The starting design was a 65-residue helical minibinder directed at a glycosyltransferase subfamily 4-like N-terminal domain-containing protein from Paenibacillus.

Target sequence: MRILLVTYWGLTNMGGIWTYMSQLAAKLREQGHTVTLMGSNAENQTLYLLDNNFSFDKKAFYSTLLPHLDPLNYPHLHAEHGIFSFELGRYVFEGGAAYLGLDGYDIIHAQDPIASYAVRRILKEPVPLITSVHGALAREAYYEYKALEPELTPEEYAGRPIWGYFRRMEALGAEAADMVLVSPPNGSASW

Starting binder sequence: MEEELEELDELIEELDEESEDSKDAKVIVMKVLILFIKEEIVDEEIAKRGKRVAEKALAYIRRNR

A model of the two together, with the target as the first chain:
């Protein structure tokens, strides 16, 4: 079968999603499947197909798109800077995935809820969409904010609109999938 | 490549007509994306991808009217 493994996040890094994707791809190829990998480069500037060296310039598109989603015409998107930044990044990913193409695969396997939702929105054909959840997006994003605000507590973070935004993305990603797979080590963290 | 570019221009014109008054952020994103791709067309493969994106944008707009 022709299989697409796709993530909103980076390829070829030390992250758990990449480790899972690379191991899964190796096993699927041993079984005789054709596996394509889609994700961002290490600098998060391009979205690309690892084996085909075909790419989309996310940074350039982000900069081109930004003035068209201005506060005067889209006040709801600008209610909170952090949410706007992620919404814009999600639109850029969705556009890049459409450009790189989702046609010609027998199965698409998204590795996170953001990729899952984006893929569902741009799929033309009834291709099976499997989505792996490698962790709680909303809870794991806390550590990104804590890196910038070392005294940020989980309770303070969970009270921010960005928490609700990530929880919504988790729900939308799960609802978009035909099947959801959960990875126990990262998804078992208690809050 | 000239044929693909002409077809893309026709799709862009149709897209503009179908979405003239739209404030839908998704529509704006797709329109900007198509123009962004058009400015980066250096071969037939990229032109074909631009056309495919334009066709998806038109389908979205028509479905959500």
């Amino acid at each position: 079968m022709r299989i697409l493994l796709v993530t909103y996040w980076g390829l070829t890094n030390m992250g758990g999603i990449w480790t899972y994707m690379s191991q899964l791809a190796a096993k699927l190829r041993e079984q005789g499947h054709t596996v394509t990998l889609m994700g961002s480069n290490a600098e998060n500037q391009t979205l690309y197909l690892l084996d085909n060296n075909f790419s989309f310039d996310k940074k350039a598109f982000y900069s081109t798109l930004l003035p068209h989603l201005d506060p005067l015409n889209y006040p709801h998107l600008h209610a909170e800077h952090g949410i706007f930044s992620f919404e814009l990044g999600r639109y850029v990913f969705e556009g890049g995935a459409a450009y790189l193409g989702l046609d010609g695969y027998d199965i698409i396997h998204a590795q996170d809820p953001i990729a899952s939702y984006a893929v569902r929105r741009i799929l033309k054909e009834p291709v099976p969409l499997i989505t792996s959840v490698h962790g709680a997006l909303a809870r794991e994003a806390y550590y990104e904010y804590k890196a910038l605000e070392p005294e940020l507590t989980p309770e303070e973070y969970a009270g921010r609109p960005i928490w609700g935004y990530f929880r919504r993305m988790e729900a939308l990603g799960a609802e978009a999938a035909d099947m959801v797979l959960v990875s126990p080590p990262n998804g078992s963290a208690s809050w | 490549m000239e044929e693909e570019l002409e077809e893309l221009d026709e799709l862009i014109e149709e897209l503009d007509e179908e979405s003239e008054d739209s404030k839908d952020a998704k529509v704006i994103v797709m329109k900007v994306l198509i123009l962004f791709i058009k400015e980066e067309i250096v071969d037939e493969e990229i032109a074909k991808r631009g056309k495919r994106v334009a066709e998806k944008a038109l389908a979205y707009i028509r479905r959500n009217r």

All structures were modelled, so every effect on binding described here is a prediction rather than a measurement. The binder's second helix laid A25, V29, V32, L33, F36 and I37 along a largely hydrophobic target surface that included F56, F61, L65, Y74, Y91 and Y99, while binder K26 formed a salt bridge with target E94. From the third helix, R49 and K56 hydrogen-bonded to the target backbone. Each candidate was compared with the parent sequence, meaning the best design at that point.

The first candidate, K23A/L33I, was predicted to bind far more weakly. It yielded no reliable bound structure. In the parent, loop residue K23 had hydrogen-bonded to target N73 and Y74, and L33 had rested against target F56, F61 and G95. Isoleucine branches closer to the backbone than leucine and may have fitted that site poorly, although the loss of the lysine could also have contributed.

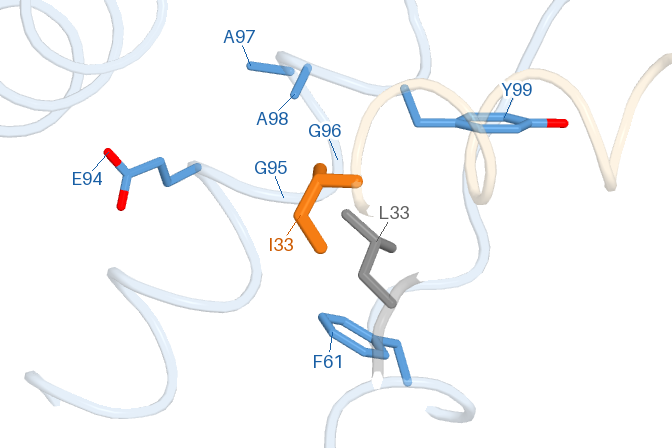
L33I overlaid on the parent's pose near target F61, G95 and Y99, with the old side chain gray, the new one orange and target residues blue. In every panel, a dashed line is a polar contact in that particular model; the discussion ignores those that don't recur across predictions.

For I28V/L33E, the computed effect was strongly unfavorable. Again the binder could not be placed with confidence. I28 had only grazed target H68, L69 and Y74, so the likelier cause was glutamate at position 33, where a charge would be costly to bury among the target's phenylalanines.

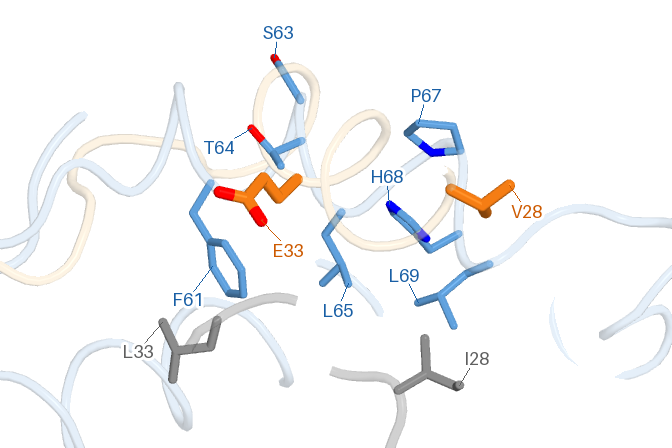
I28V/L33E overlaid on the parent's pose near target F61, L65, H68 and L69.

With A25P/K56Y, the binder was predicted to hold the target more firmly. K56 had offered a hydrogen bond to the backbone of target I122, whereas tyrosine packed against E94, R121 and I122 and hydrogen-bonded to E94. Proline, often tolerated near the start of a helix, kept the contact with target Y74 and exchanged Y91 for L77. The added aromatic surface was a plausible source of the gain, though the substitutions were not separated. Both were carried forward.

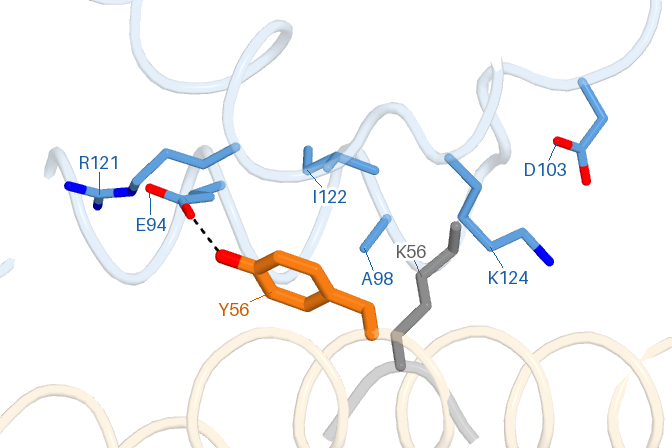
K56Y among target E94, R121 and I122.

Introduced into this new parent, R49S/R52F severely impaired predicted binding. Both arginines of the third helix had hydrogen-bonded to the backbone of target Y99, and R52 had also formed a salt bridge with D103. Serine retained the bond to Y99 but lost F54 and L100, while phenylalanine traded the polar interactions for packing on A98 and K124. Arginine's combination of reach and hydrogen-bond donors appeared to suit this exposed stretch of backbone.

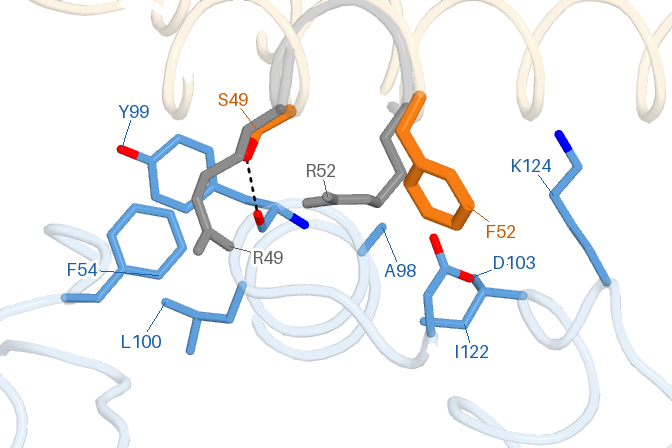
R49S/R52F near target F54, Y99, L100 and D103.

Modelled engagement of the target by R49K/Y56F fell sharply. Lysine preserved the charge and the bond to the backbone of target L100, but not the bond to Y99. Phenylalanine stayed against target R121 and I122 but, lacking a hydroxyl, lost E94. Each conservative substitution thus removed a hydrogen bond, which suggested that charge and ring shape alone were insufficient.

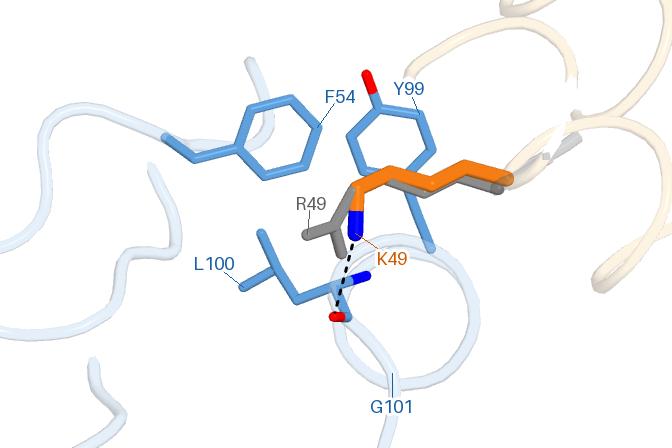
R49K beside target F54, Y99 and L100.

Given K23R/P25E, the binder was expected to bind about as well as its parent. Arginine made a backbone hydrogen bond with target Y74, which the lysine now scarcely reached. Glutamate added hydrogen bonds to target H76 and Y91 but lay near E87, where repulsion may have offset them. The parent was retained.

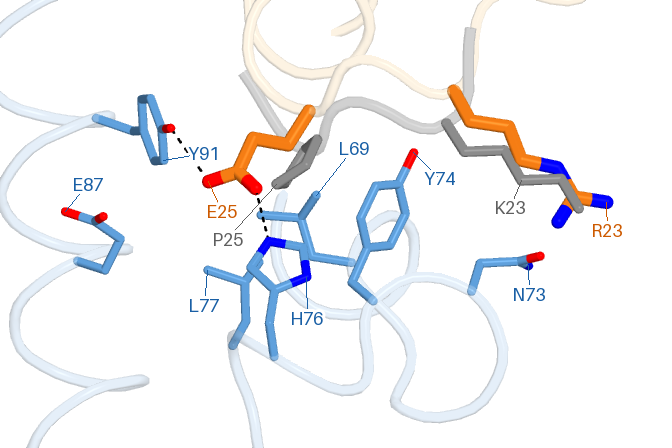
K23R/P25E near target Y74, H76, E87 and Y91.

Predicted binding dropped steeply with I28E/I37H. No dependable complex emerged. In the parent, I28 had lain against target L69 and I37 against Y99, so both substitutions placed polar groups at hydrophobic contacts. Either could have been responsible.

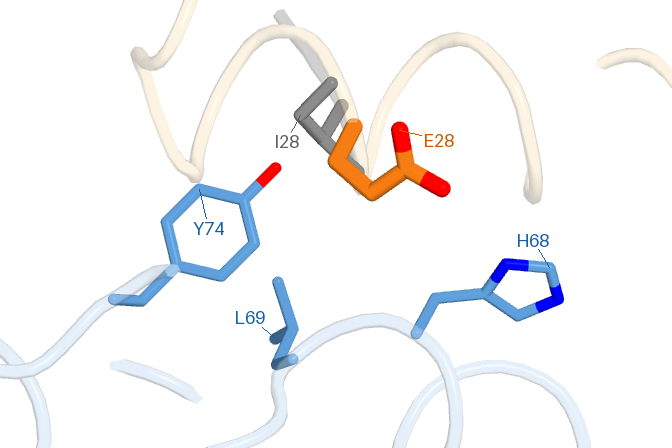
I28E near target H68, L69 and Y74.

The computed verdict on P25S/Y56F was unfavorable. Serine gave up target L77 and gained a hydrogen bond to Y91, while phenylalanine again lost E94. Binder R52 also slipped from target Y99 and G101. A second decline involving Y56F pointed to the tyrosine hydroxyl, although that substitution was never examined alone.

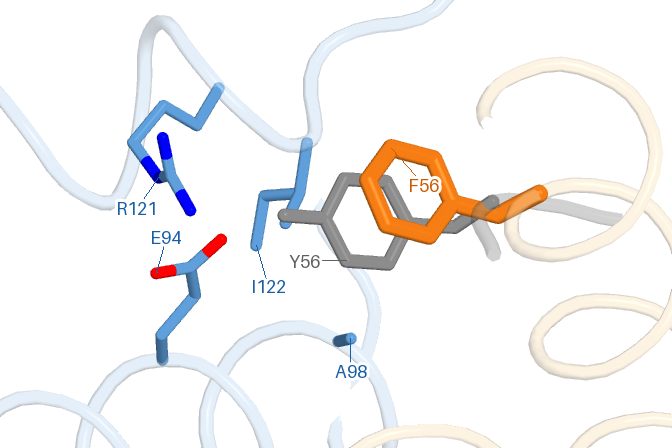
Y56F near target E94, R121 and I122.

With R52I/E55W, the modelled binder held the target less firmly. Isoleucine lost the arginine's interactions with target Y99, G101 and D103, and tryptophan replaced the salt bridge between binder E55 and target K124 with simple packing. Nonpolar surface seemed a poor exchange for charge pairing at this edge of the interface.

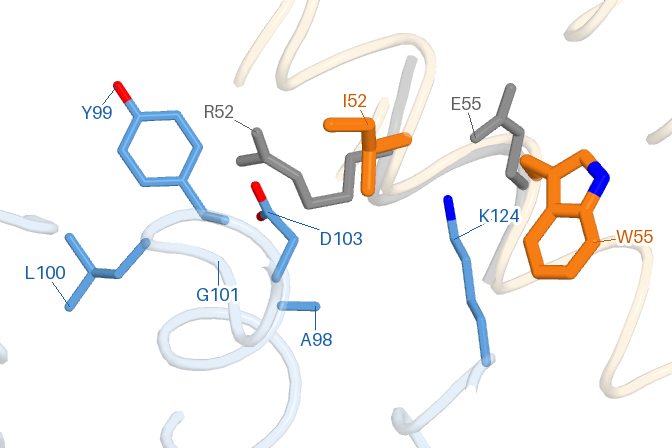
R52I/E55W near target Y99, D103 and K124.

Placed in the same parent, I37A/R52L greatly weakened predicted binding. Alanine still touched target Y99, though with less side chain to offer. Leucine only brushed target A98, D103 and K124, and binder R49 lost its bond to the Y99 backbone. As before, a hydrophobic residue at position 52 could not reproduce the arginine's polar contacts.

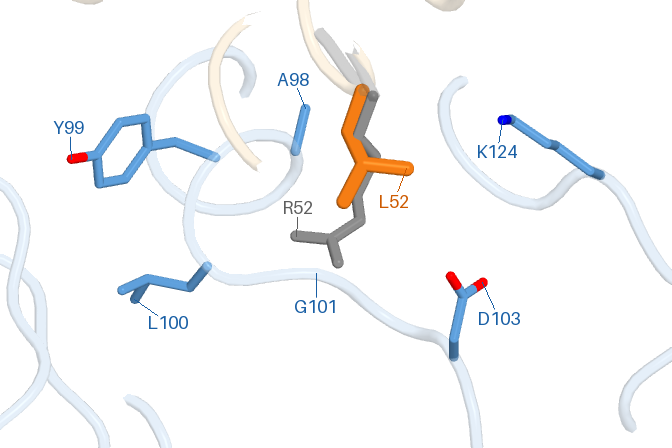
R52L near target Y99, G101 and D103.

Computed engagement by K23M/L33A declined. Methionine added contacts with target N73 and Y74, but alanine reached only F61, where leucine had also covered F56 and G95. An underfilled hydrophobic site was the likelier explanation, in keeping with the earlier candidates that replaced L33.

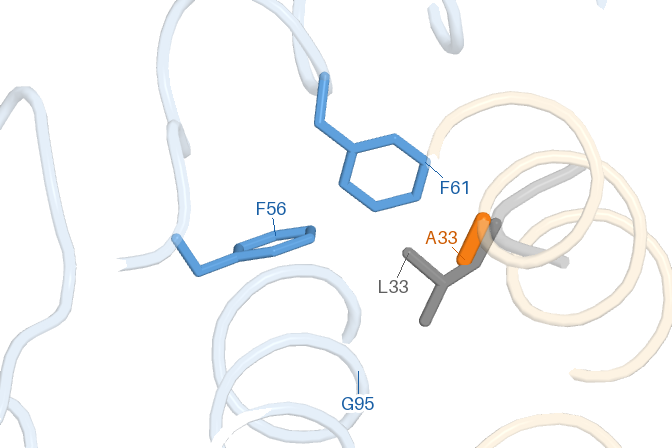
L33A facing target F56, F61 and G95.

A binder carrying F36Y/Y56R was expected to bind far worse. Its position on the target could not be established. F36 had sat among target F56, A60, F61 and T64, where an added hydroxyl might have been hard to accommodate. Arginine at binder position 56 removed the aromatic ring and would have brought positive charge near target R121 and K124.

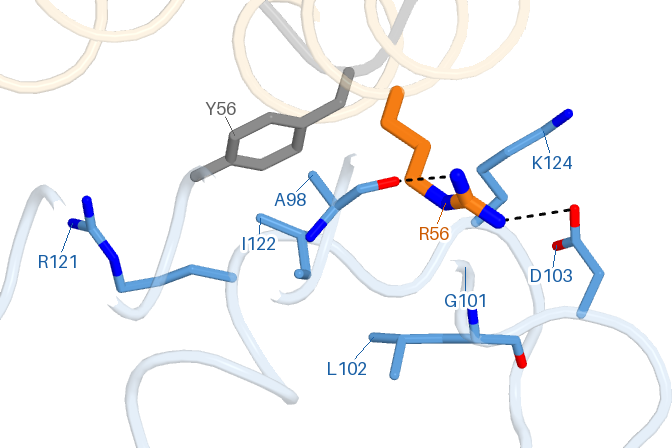
Y56R near target D103, R121, I122 and K124.

Predicted binding rose with K26F/V29A. Lysine had paired with target E94 but also lay close to the like charge of R121. Phenylalanine packed against Y91, E94 and R121, presumably relieving that repulsion. The smaller alanine kept target L65 and Y91 while releasing F61. Binder Y56 also changed partners, exchanging its hydrogen bond to E94 for bonds to D103 and the L102 backbone. The gain could not be assigned to either substitution, and both entered the parent sequence.

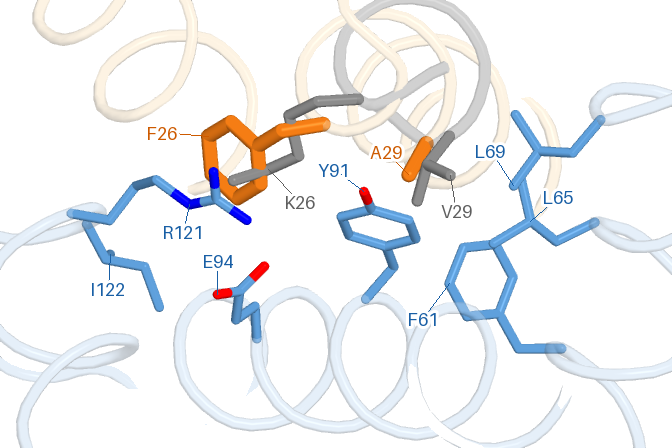
K26F/V29A near target L65, Y91, E94 and R121.

P25L/R52N was computed to be roughly neutral. Leucine added target L69 to the contacts with Y74 and Y91, while asparagine lost the arginine's bonds to the Y99 and L100 backbone. The changes may have cancelled, or R52 may have mattered less in this parent, where it no longer paired with target D103. Neither was kept.

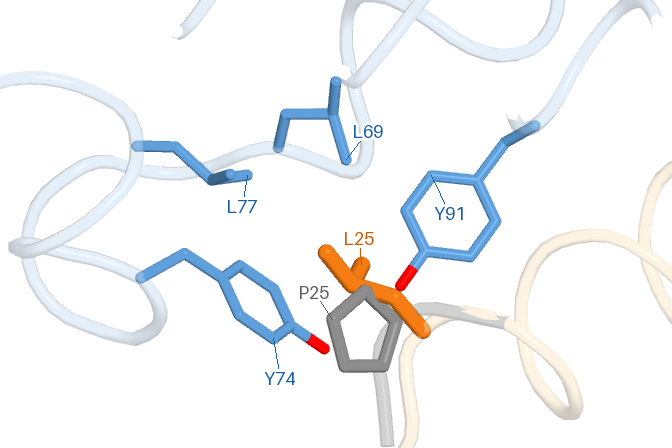
P25L near target L69, Y74 and Y91.

With I28L/E40K, the binder's predicted hold on the target tightened. Isoleucine had packed only against target L69, whereas leucine also reached H68 and Y74. Position 40 made no stable contact with either side chain, so improved packing was the more direct explanation, although an effect of the charge reversal could not be excluded. This candidate became the parent.

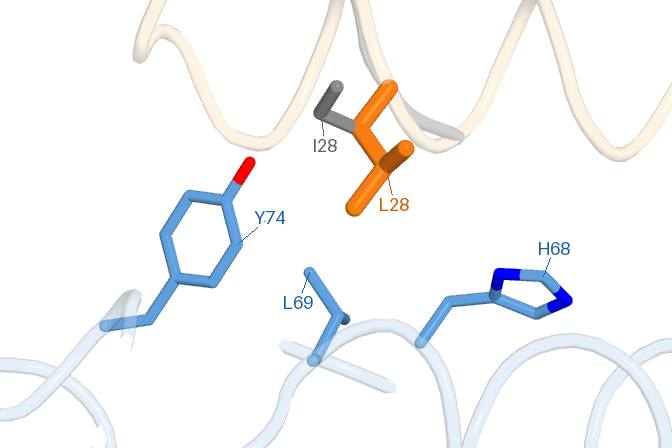
I28L against target H68, L69 and Y74.

Adding K40R/E55R left predicted binding essentially unaltered, and the pair was not adopted. Neither arginine contacted the target consistently. Binder E55 was by now only marginally in touch with target K124, so there was apparently little to lose.

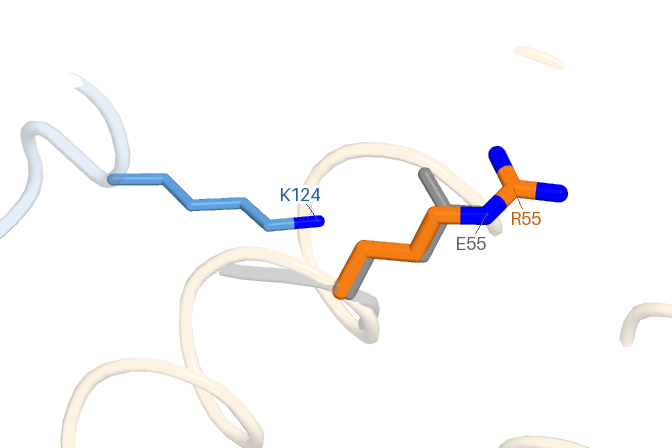
E55R near target K124.

Modelled engagement by L28R/E45G remained about the same. Arginine preserved the packing against target H68, L69 and Y74, probably through its long aliphatic stem, and hydrogen-bonded to H68. Glycine gave up the contact with target F54, and binder Y56 lost its bond to the L102 backbone. With no net gain, the parent stood.

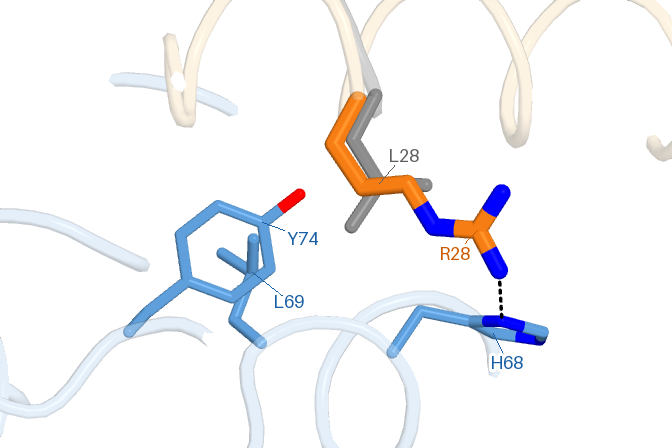
L28R against target H68, L69 and Y74.

Given F26K/A29L, the binder was expected to bind much worse. Lysine restored both the salt bridge with target E94 and the unfavorable proximity to R121. Leucine added contacts with target F61 and V92, yet binder Y56 and R63 lost their bonds to the backbone of L102 and L123, respectively. The bulkier residue may have wedged the binder out of position, but its effect was not separable from the loss of the phenylalanine.

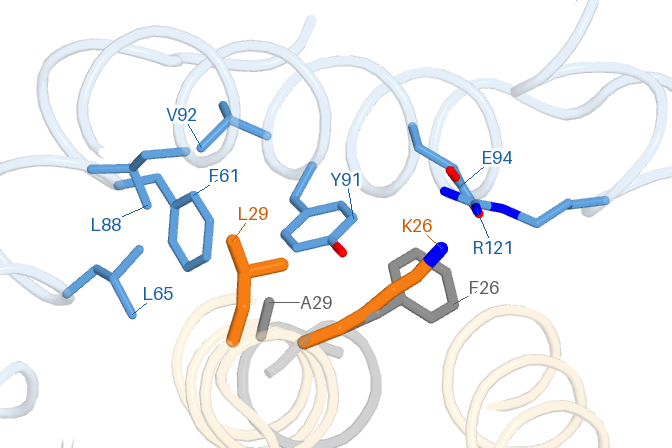
F26K/A29L near target F61, Y91, V92, E94 and R121.

The best design overall therefore carried A25P/K26F/I28L/V29A/E40K/K56Y. It had a confidently modelled interface and was predicted to bind far better than the starting design.

Final binder sequence: MEEELEELDELIEELDEESEDSKDPFVLAMKVLILFIKEKIVDEEIAKRGKRVAEYALAYIRRNR

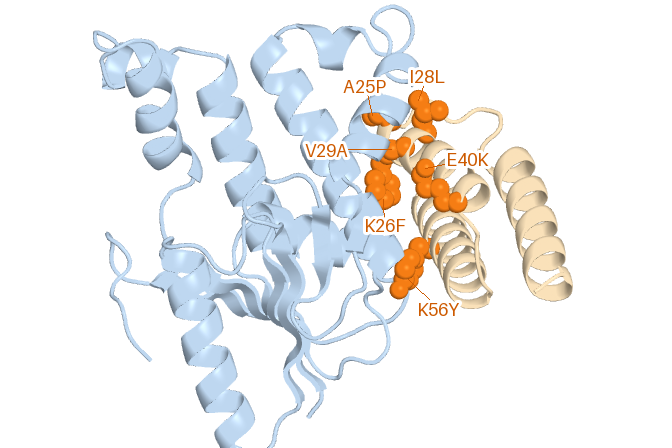
The final complex, with the target pale blue, the binder pale orange and side chains that differ from the start shown as orange spheres.

Because substitutions came in pairs, the preferences of individual positions remained inferences. The predictions favored a hydrophobic second helix on the binder, with L33 and F36 against target F56 and F61, V32 against L65 and H68, and I37 against Y99. They also favored phenylalanine at position 26, over target Y91, E94 and R121, together with a small residue at 29. Position 28 was well served by leucine, or by an arginine able to cover the same surface. On the third helix, they favored R49 for bonding to the target backbone at Y99 and L100, a hydrogen-bonding residue such as arginine at 52, and tyrosine at 56 for both packing and hydrogen bonding.

Binder positions 23, 25, 40, 45 and 55 appeared more permissive. The predictions argued against shrinking, reshaping or charging L33, making F36 or I37 more polar, placing an acid at 28, combining lysine at 26 with bulk at 29, putting a hydrophobic residue at 52, and replacing R49 or Y56, even with their closest chemical relatives.